Researcher: The target is a bacterial DUF1638 domain-containing protein: MLRLKVIACDVLRREISYLSSRSPCYVDTTFLPQGLHENPDKLRAFLAEEIEKANGSFPYQLFEKKISYDYIILAYGLCDNSIVGLKSLNIPLAVPKAHDCITMILGSKERYTELFNEYPGTFWYSRGWIERSLQPGKERYEITYKSYVDKYGDDNAEYLMEMEQGWFKSYNRAFFINWECLGNSDFYRSFTKESADYLKWNFSEEQGSPSLLEKMLKGEFNESEVLIVPPGKAIAPSFDTEIIRQE

The starting nanobody, numbered sequentially along its chain, is: DVQLVESGGGLVNPGGSLRLSCAASGRISERTITGWFRQAPGKEREFVVAIDALGNTTDAVSLEGRFTISRDNAKNTVYLQINSLRPEDTAVYYCASKEVPLSLISEDNVPEFYWGQGTLVTVSS

Modelled complex:
Amino acid sequence: MLRLKVIACDVLRREISYLSSRSPCYVDTTFLPQGLHENPDKLRAFLAEEIEKANGSFPYQLFEKKISYDYIILAYGLCDNSIVGLKSLNIPLAVPKAHDCITMILGSKERYTELFNEYPGTFWYSRGWIERSLQPGKERYEITYKSYVDKYGDDNAEYLMEMEQGWFKSYNRAFFINWECLGNSDFYRSFTKESADYLKWNFSEEQGSPSLLEKMLKGEFNESEVLIVPPGKAIAPSFDTEIIRQE
Amino acid sequence: DVQLVESGGGLVNPGGSLRLSCAASGRISERTITGWFRQAPGKEREFVVAIDALGNTTDAVSLEGRFTISRDNAKNTVYLQINSLRPEDTAVYYCASKEVPLSLISEDNVPEFYWGQGTLVTVSS
């Protein structure tokens, strides 16, 4: 039976917890706070620390035998090079060949590319993003505006909000990625529809596929979807459809 | 992090024109807003004009269109053209830059502007 350590963004909590409960492996997960991807150096430091801890011991020590994890799964995409340079001393890393968590929720980098090309003005919504961040919408607007008023005064805040909303003009679609198996879909769908109505965006929904993450949490690492990084090797960006490589 | 360096300030006569430059380096993305603020002696810093990566601009209505922003993407430089200068335009002019976050966790995490050191514009009275 494989022993897997998963390090993931908290926005994937529902998806990873669901799949972990169904895995034939021992799966231990550490969730890191959402928002770290916007500071790649900080994210890299947090990931390096968790990788180091996982190399230290397996938490289920049996008698006199020291047991370790078989793989460390980094449930992170390239994320603006945040994972570049990461390595593990003793335990191999398994890393999805993905640009970000949206690819993992959709279950296919090919499907991500198709949707991105068909709907270039898409803003993605998922259970975790809705629960752990302020997605574009009324509440986010009001919080941002209050922050600008507090820091820069009423007159300046009005101009700053106009500029900030200007970059939202490059978007025209609130796109909900659903996993029906997680339940309570109507709540997140309604949230996304209400956000779209507020922003004057179109609404779309796609059923994601758990296949990529499910295979990873079962220890099934096919080469086209997952990079295995041997101990002592580092993650590097690839300049092709593979997205990442080891070196 | 973003580093901003202003240049082009100086002394000008009323009715004159001046062009300020703001060179940016570091992390620049399609979500980056760059703009100009100014601070006259004894006054609070006020918004002048800003531009996003798509070329959309917003300027302060009270400045009557006399302030124009433009961008040179090849040089990562933003320019402020000031026309019909008046003595009340005398101020330190600051370049500022921020990103619109893709996700926002809480009000405490609204990103702040990165500021340049400022360049003085003096319009003789």
């Amino acid at each position: 039976m494989l022993r897997l350590k998963v390090i993931a963004c908290d926005v994937l909590r529902r998806e990873i917890s669901y799949l972990s409960s169904r895995s034939p492996c021992y799966v231990d997960t550490t969730f890191l706070p959402q928002g770290l991807h916007e500071n790649p150096d900080k994210l890299r430091a947090f990931l390096a620390e968790e990788i180091e801890k996982a190399n230290g011991s397996f938490p289920y020590q049996l008698f006199e035998k020291k047991i370790s994890y078989d793989y460390i799964i980094l449930a992170y995409g390239l994320c603006d090079n945040s994972i570049v340079g990461l390595k593990s001393l003793n335990i191999p890393l398994a890393v999805p060949k993905a640009h970000d968590c949206i690819t993992m929720i959709l279950g296919s980098k090919e499907r991500y590319t198709e949707l991105f090309n068909e709907y270039p003005g898409t803003f993605w919504y998922s259970r975790g993003w809705i629960e752990r961040s302020l997605q574009p919408g009324k509440e986010r607007y009001e919080i941002t505006y209050k922050s600008y008023v507090d820091k820069y005064g009423d007159d300046n805040a009005e101009y700053l909000m106009e500029m900030e909303q200007g970059w939202f003009k490059s978007y025209n679609r609130a796109f909900f990625i659903n996993w029906e198996c997680l339940g309570n879909s109507d709540f997140y769908r309604s949230f996304t529809k209400e956000s779209a109505d507020y922003l004057k965006w179109n609404f779309s929904e796609e059923q994601g596929s758990p296949s990529l993450l499910e295979k990873m949490l079962k220890g099934e690492f096919n080469e086209s979807e997952v990079l295995i990084v041997p101990p002592g090797k580092a993650i590097a960006p690839s300049f092709d459809t593979e997205i990442i490589r080891q070196e | 992090d973003v580093q901003l360096v202003e240049s082009g300030g100086g002394l000008v006569n009323p009715g004159g024109s001046l062009r300020l430059s703001c060179a940016a380096s570091g992390r620049i993305s399609e979500r980056t807003i760059t703009g100009w603020f100014r601070q006259a002696p004894g006054k609070e810093r006020e918004f002048v004009v800003a531009i996003d990566a798509l070329g959309n601009t917003t300027d302060a209505v009270s400045l009557e269109g006399r302030f124009t922003i433009s961008r040179d993407n090849a040089k990562n430089t933003v320019y402020l053209q000031i026309n019909s200068l008046r003595p009340e335009d005398t101020a330190v002019y600051y370049c500022a830059s921020k990103e619109v976050p893709l996700s926002l966790i809480s009000e405490d995490n609204v990103p702040e502007f990165y500021w340049g050191q400022g360049t003085l514009v003096t319009v003789s009275s």

All structures and outcomes here are computed predictions, untested by experiment.

Binder S106, in CDR3, only grazes target L134. What is the expected affinity change for S106→R?

Modeller: A predicted increase, so it enters the working design. Arginine lies along target R132, S133 and L134, hydrogen-bonds to the backbone from I130 through S133, and forms a salt bridge with E139. Its reach and charge probably explain the gain, although binder R27 leaves target P40.

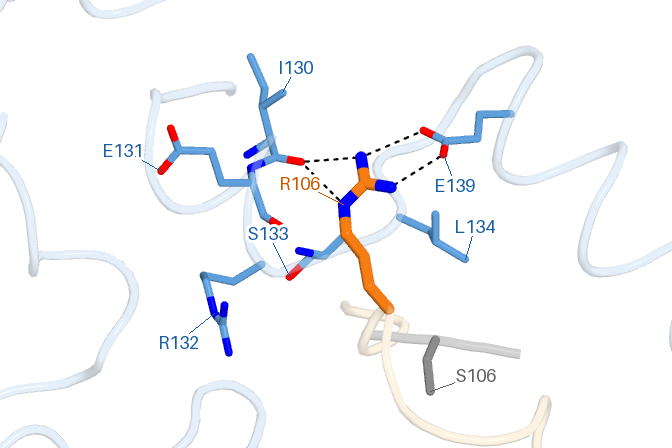
S106→R beside target I130 through L134 and E139, with the old side chain gray, the new orange and the target's residues blue. Only one of the repeated predictions is pictured each time, with dashes for its possible hydrogen bonds; the text goes by what most predictions agree on, which may be fewer bonds.

Researcher: In CDR2, N56 brushes target M163. Is N56→Y likely to make the binder stickier?

Modeller: No, likely unchanged, so N56 stays. Tyrosine also only skims M163, suggesting that extra bulk finds little to grip here.

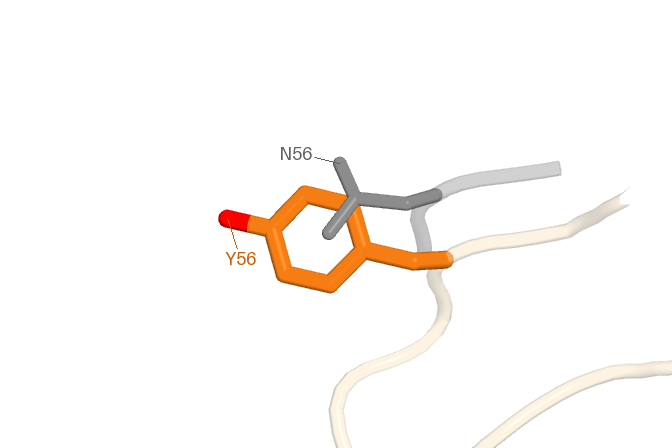
N56→Y, with no target residue near enough to draw.

Researcher: CDR3's V110 rests against target T144 and S147. What's V110→T likely to do to binding?

Modeller: Likely diminish it, so valine remains. Threonine hydrogen-bonds to S147 but loses T144, and binder R106 loses its backbone bond to target R132. The hydroxyl may not repay the lost nonpolar packing.

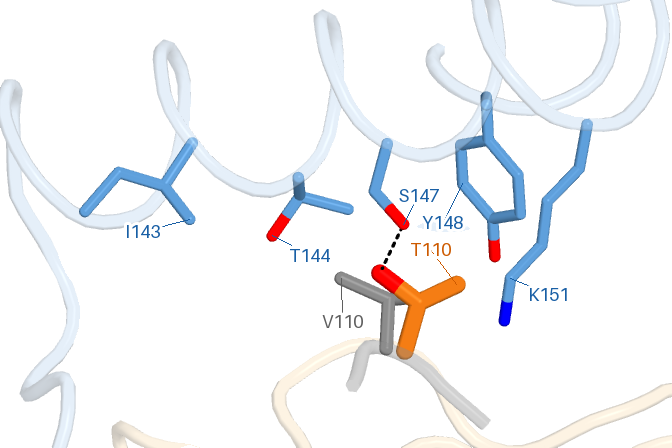
V110→T among target I143, T144, S147, Y148 and K151.

Researcher: CDR3's V100 sits against target E164 and W167. How would binding shift with V100→I?

Modeller: It would probably not shift, and the change is set aside. Isoleucine meets the same residues, so its extra carbon apparently adds little.

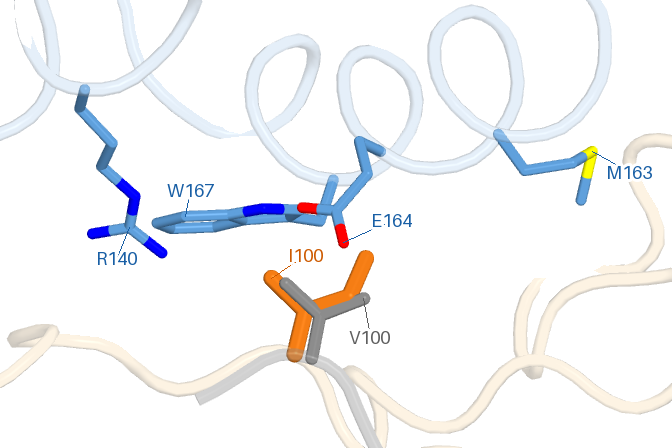
V100→I near target R140, M163, E164 and W167.

Researcher: CDR1's R31 touches target W167, CDR2's N56 grazes target M163, and CDR3's F113 leans on target L160. Suppose R31→E/N56→L/F113→M were introduced. What would happen to binding?

Modeller: It would probably weaken sharply, so none is kept. Binder E31 sits near target E38, L56 skims target M163 and G166, and M113 contacts target Y152 and L160. Binder V61 also loses its backbone bond to target Y159. Charge repulsion and the missing aromatic ring are plausible causes, but their effects cannot be separated.

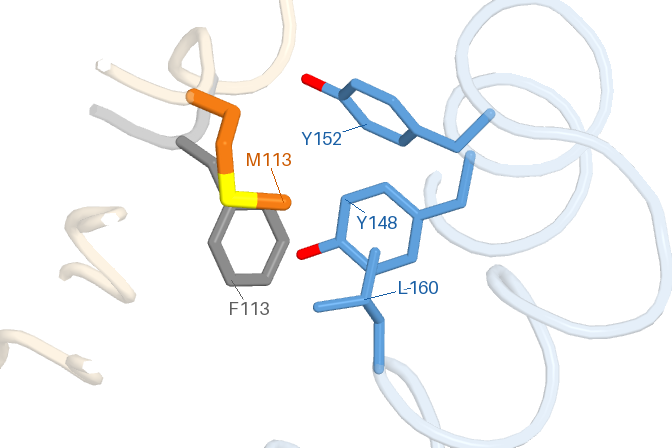
F113→M with target Y148, Y152 and L160.

Researcher: CDR3's L102 nestles against target F123 and W167, with a backbone bond to R140. What's the predicted effect of L102→D on binding?

Modeller: Neutral, so leucine stays. Aspartate preserves those contacts but approaches the like charge of target E38. A new hydrogen bond from binder R31 to target Y171 may help compensate.

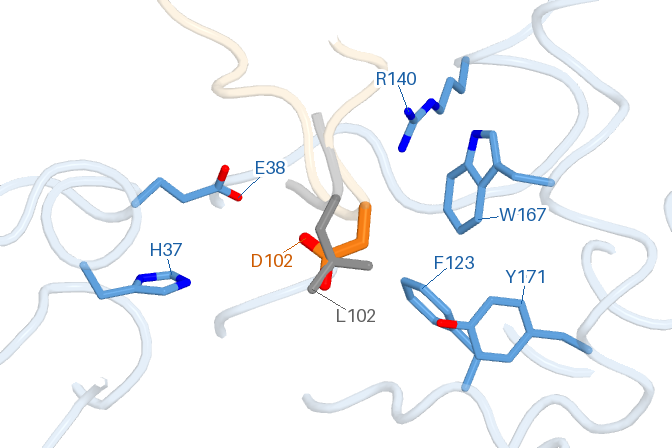
L102→D amid target E38, F123, R140, W167 and Y171.

Researcher: CDR2's T58 contacts target E162 and M163. In CDR3, I105 touches target Q34, and E112 pairs with target K151. What affinity change is expected for T58→V/I105→S/E112→D?

Modeller: A predicted increase, and all three join the working design. Binder V58 adds packing against target Y159, S105 still touches target Q34, and D112 keeps the salt bridge while hydrogen-bonding to target Y152. Either the nonpolar contact or the shorter acid's new bond could help, but no change is isolated.

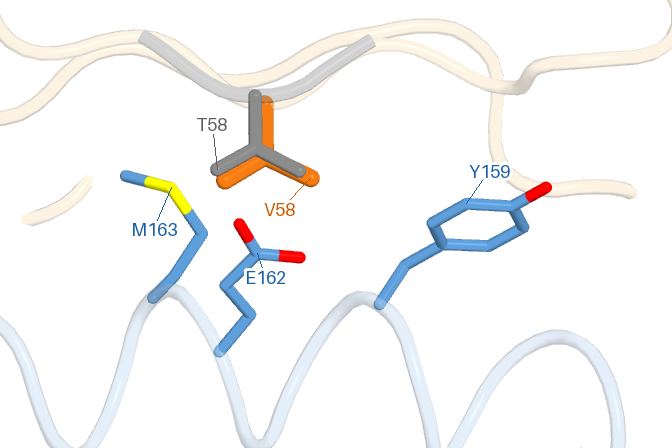
T58→V beside target Y159, E162 and M163.

Researcher: In CDR3, P101 and L102 make backbone bonds to target R140, and L102 also meets target E38, F123 and W167. Binder R106 holds target I130 through L134 and E139. Is P101→R/L102→I/R106→Q likely to make the binder stickier?

Modeller: No, likely less sticky, so the working design stands. Binder R101 and I102 preserve the backbone bonds, but Q106 has no lasting contact. Losing arginine's network is the likeliest cause, consistent with the earlier gain at 106, though the other changes may contribute.

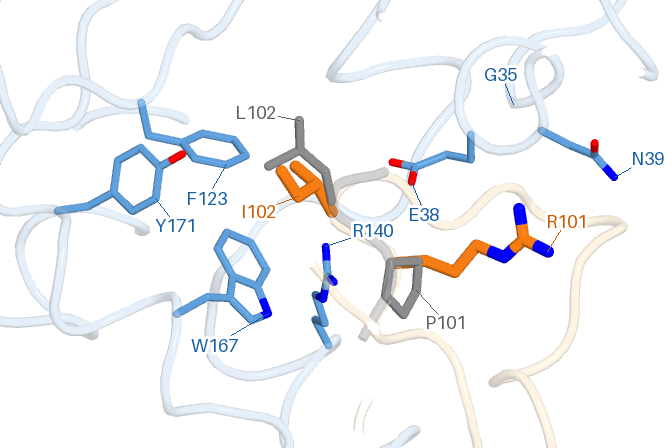
P101→R and L102→I near target E38, F123, R140 and W167.

Researcher: Binder F113 now lies against target Y148 and L160. What's F113→Q alone likely to do to binding?

Modeller: Likely diminish it greatly, so phenylalanine stays. Glutamine finds no stable partner, while framework F37 loses target L160 and framework R45 loses its bond to target N156. The ring seems to seat this hydrophobic region, which also fits the drop in the variant containing M113.

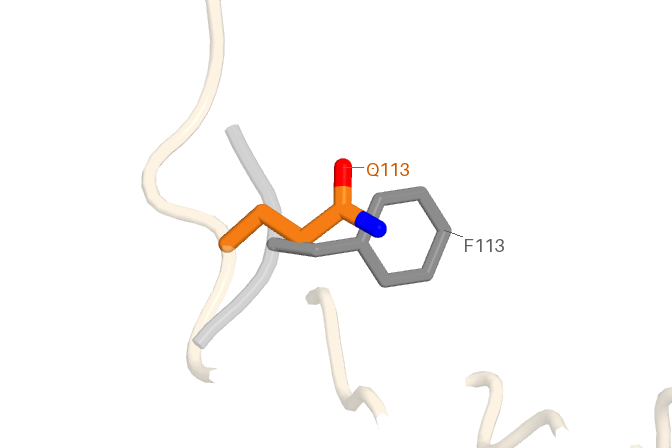
F113→Q, with the old binder overlaid on the new pose and no target residue close enough to show.

Researcher: CDR1's I28 has no consistent target contact. How would binding shift with I28→V?

Modeller: It would probably hold level, and I28 remains. Valine makes no lasting contact either, so trimming this side chain presumably matters little.

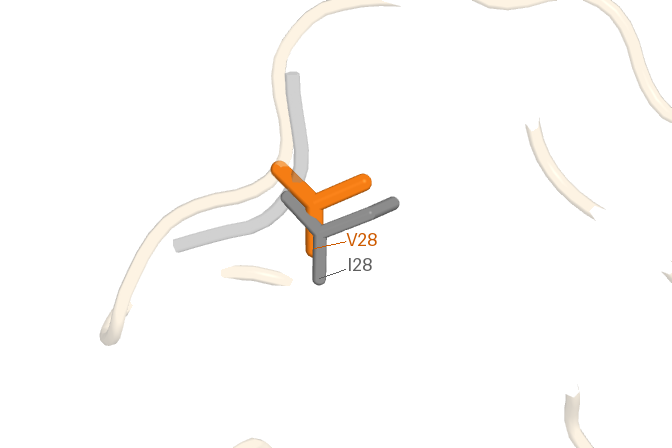
I28→V, with no target residue within drawing range.

Researcher: CDR2's T57 grazes target M163, binder V100 meets target E164 and W167, and CDR3's S103 hydrogen-bonds to target Q34 and E38. Suppose T57→E/V100→L/S103→Q were introduced. What would happen to binding?

Modeller: Probably little change at all, so none carries forward. Binder E57 and L100 keep their predecessors' contacts. Binder Q103 trades serine's bonds for one to target S133 and packing against F123 and W129, perhaps an even exchange.

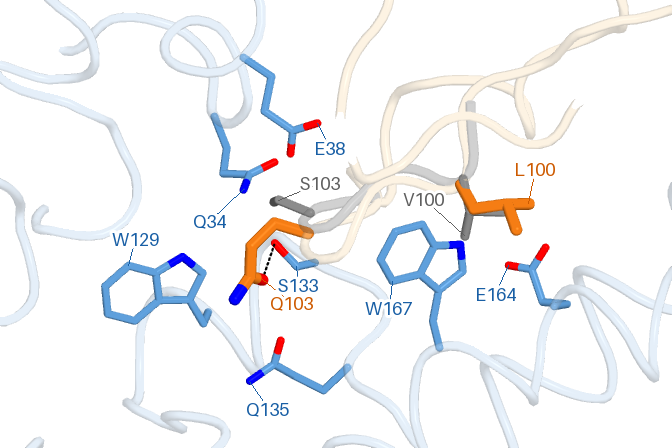
S103→Q and V100→L with target Q34, W129, S133, E164 and W167.

Researcher: CDR1's I33 touches target M163. In CDR3, K98 bonds to target Y148 and E164, while L104 lies against target L134, their backbones hydrogen-bonded. What's the predicted effect of I33→L/K98→R/L104→D on binding?

Modeller: Strongly negative, and the variant is dropped. All three keep their partners, so their own contacts don't explain it. Nearby, binder S103 and S105 lose contacts with target Q34, and binder E107 loses its salt bridge to target R132. Placing a charge against nonpolar L134 may be costly, but the three changes are confounded.

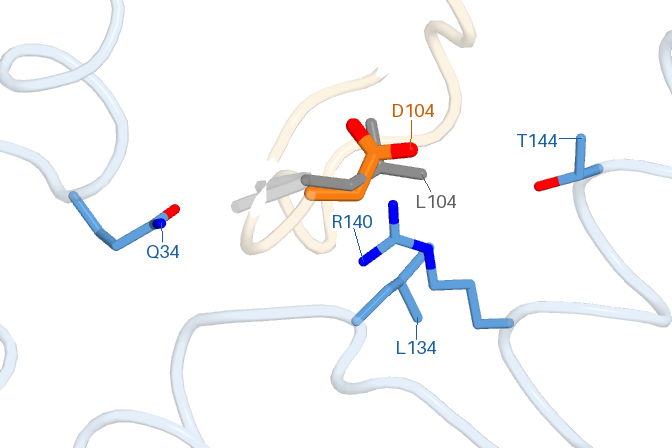
L104→D near target Q34, L134, R140 and T144.

Researcher: CDR1's R27 currently has no stable partner on the target. What is the expected affinity change for R27→Q?

Modeller: None to speak of is predicted, so R27 stays. Glutamine is equally unengaged, suggesting that the charge contributes little here.

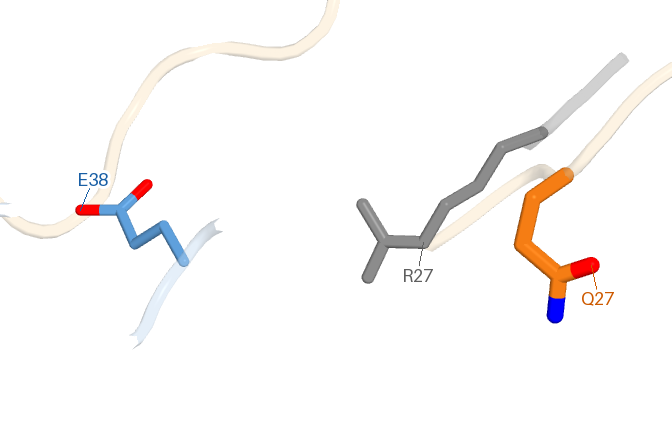
R27→Q with target E38.

Researcher: Binder L104 still has its packing and backbone bond with target L134. Is L104→P likely to make the binder stickier?

Modeller: Yes, likely stickier, and it joins the working design. Proline keeps both interactions and adds packing against target R140. Binder S103 now bonds to target Q135 and reaches Q34 through a backbone bond. The nonpolar ring may steady the loop in a shape that suits this surface.

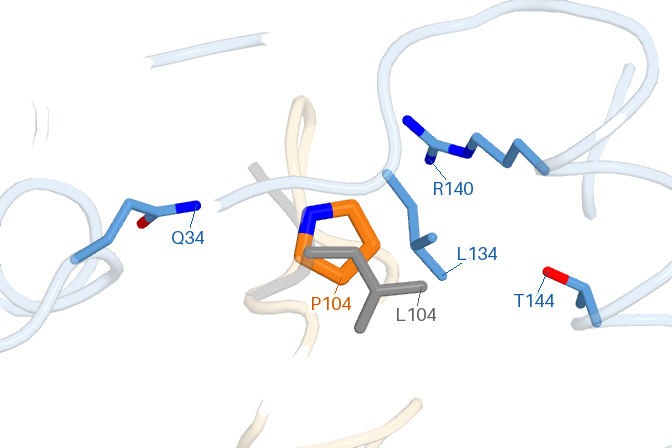
L104→P near target Q34, L134, R140 and T144.

Researcher: Which design is best overall?

Modeller: The one carrying T58→V/L104→P/I105→S/R106 in place of S106/E112→D. It is predicted to bind far better than the start, with a confidently modelled interface: DVQLVESGGGLVNPGGSLRLSCAASGRISERTITGWFRQAPGKEREFVVAIDALGNTVDAVSLEGRFTISRDNAKNTVYLQINSLRPEDTAVYYCASKEVPLSPSREDNVPDFYWGQGTLVTVSS

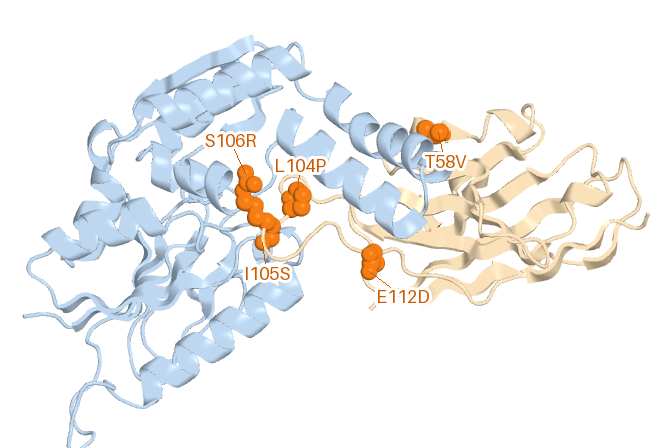
The final complex, with the target pale blue, the binder pale orange and side chains that differ from the start as orange spheres.

Researcher: What does this target want from a binder?

Modeller: The predictions favor an interface led by CDR3: arginine at 106 to reach target E139 and the backbone around R132, proline at 104 against target L134 and R140, and phenylalanine at 113 against target Y152 and L160. Binder K98 and D112 complement the charges of target E164 and K151. Nonpolar binder I33, F47 and V58 cover the target helix around Y159 and M163, although valine's benefit appears only alongside other changes.

They disfavor glutamine at binder 113 and threonine at 110. Combined variants also caution against giving up R106 or placing acids at 31 or 104. Single changes at 27, 28, 56, 100 and 102 offer no predicted gain.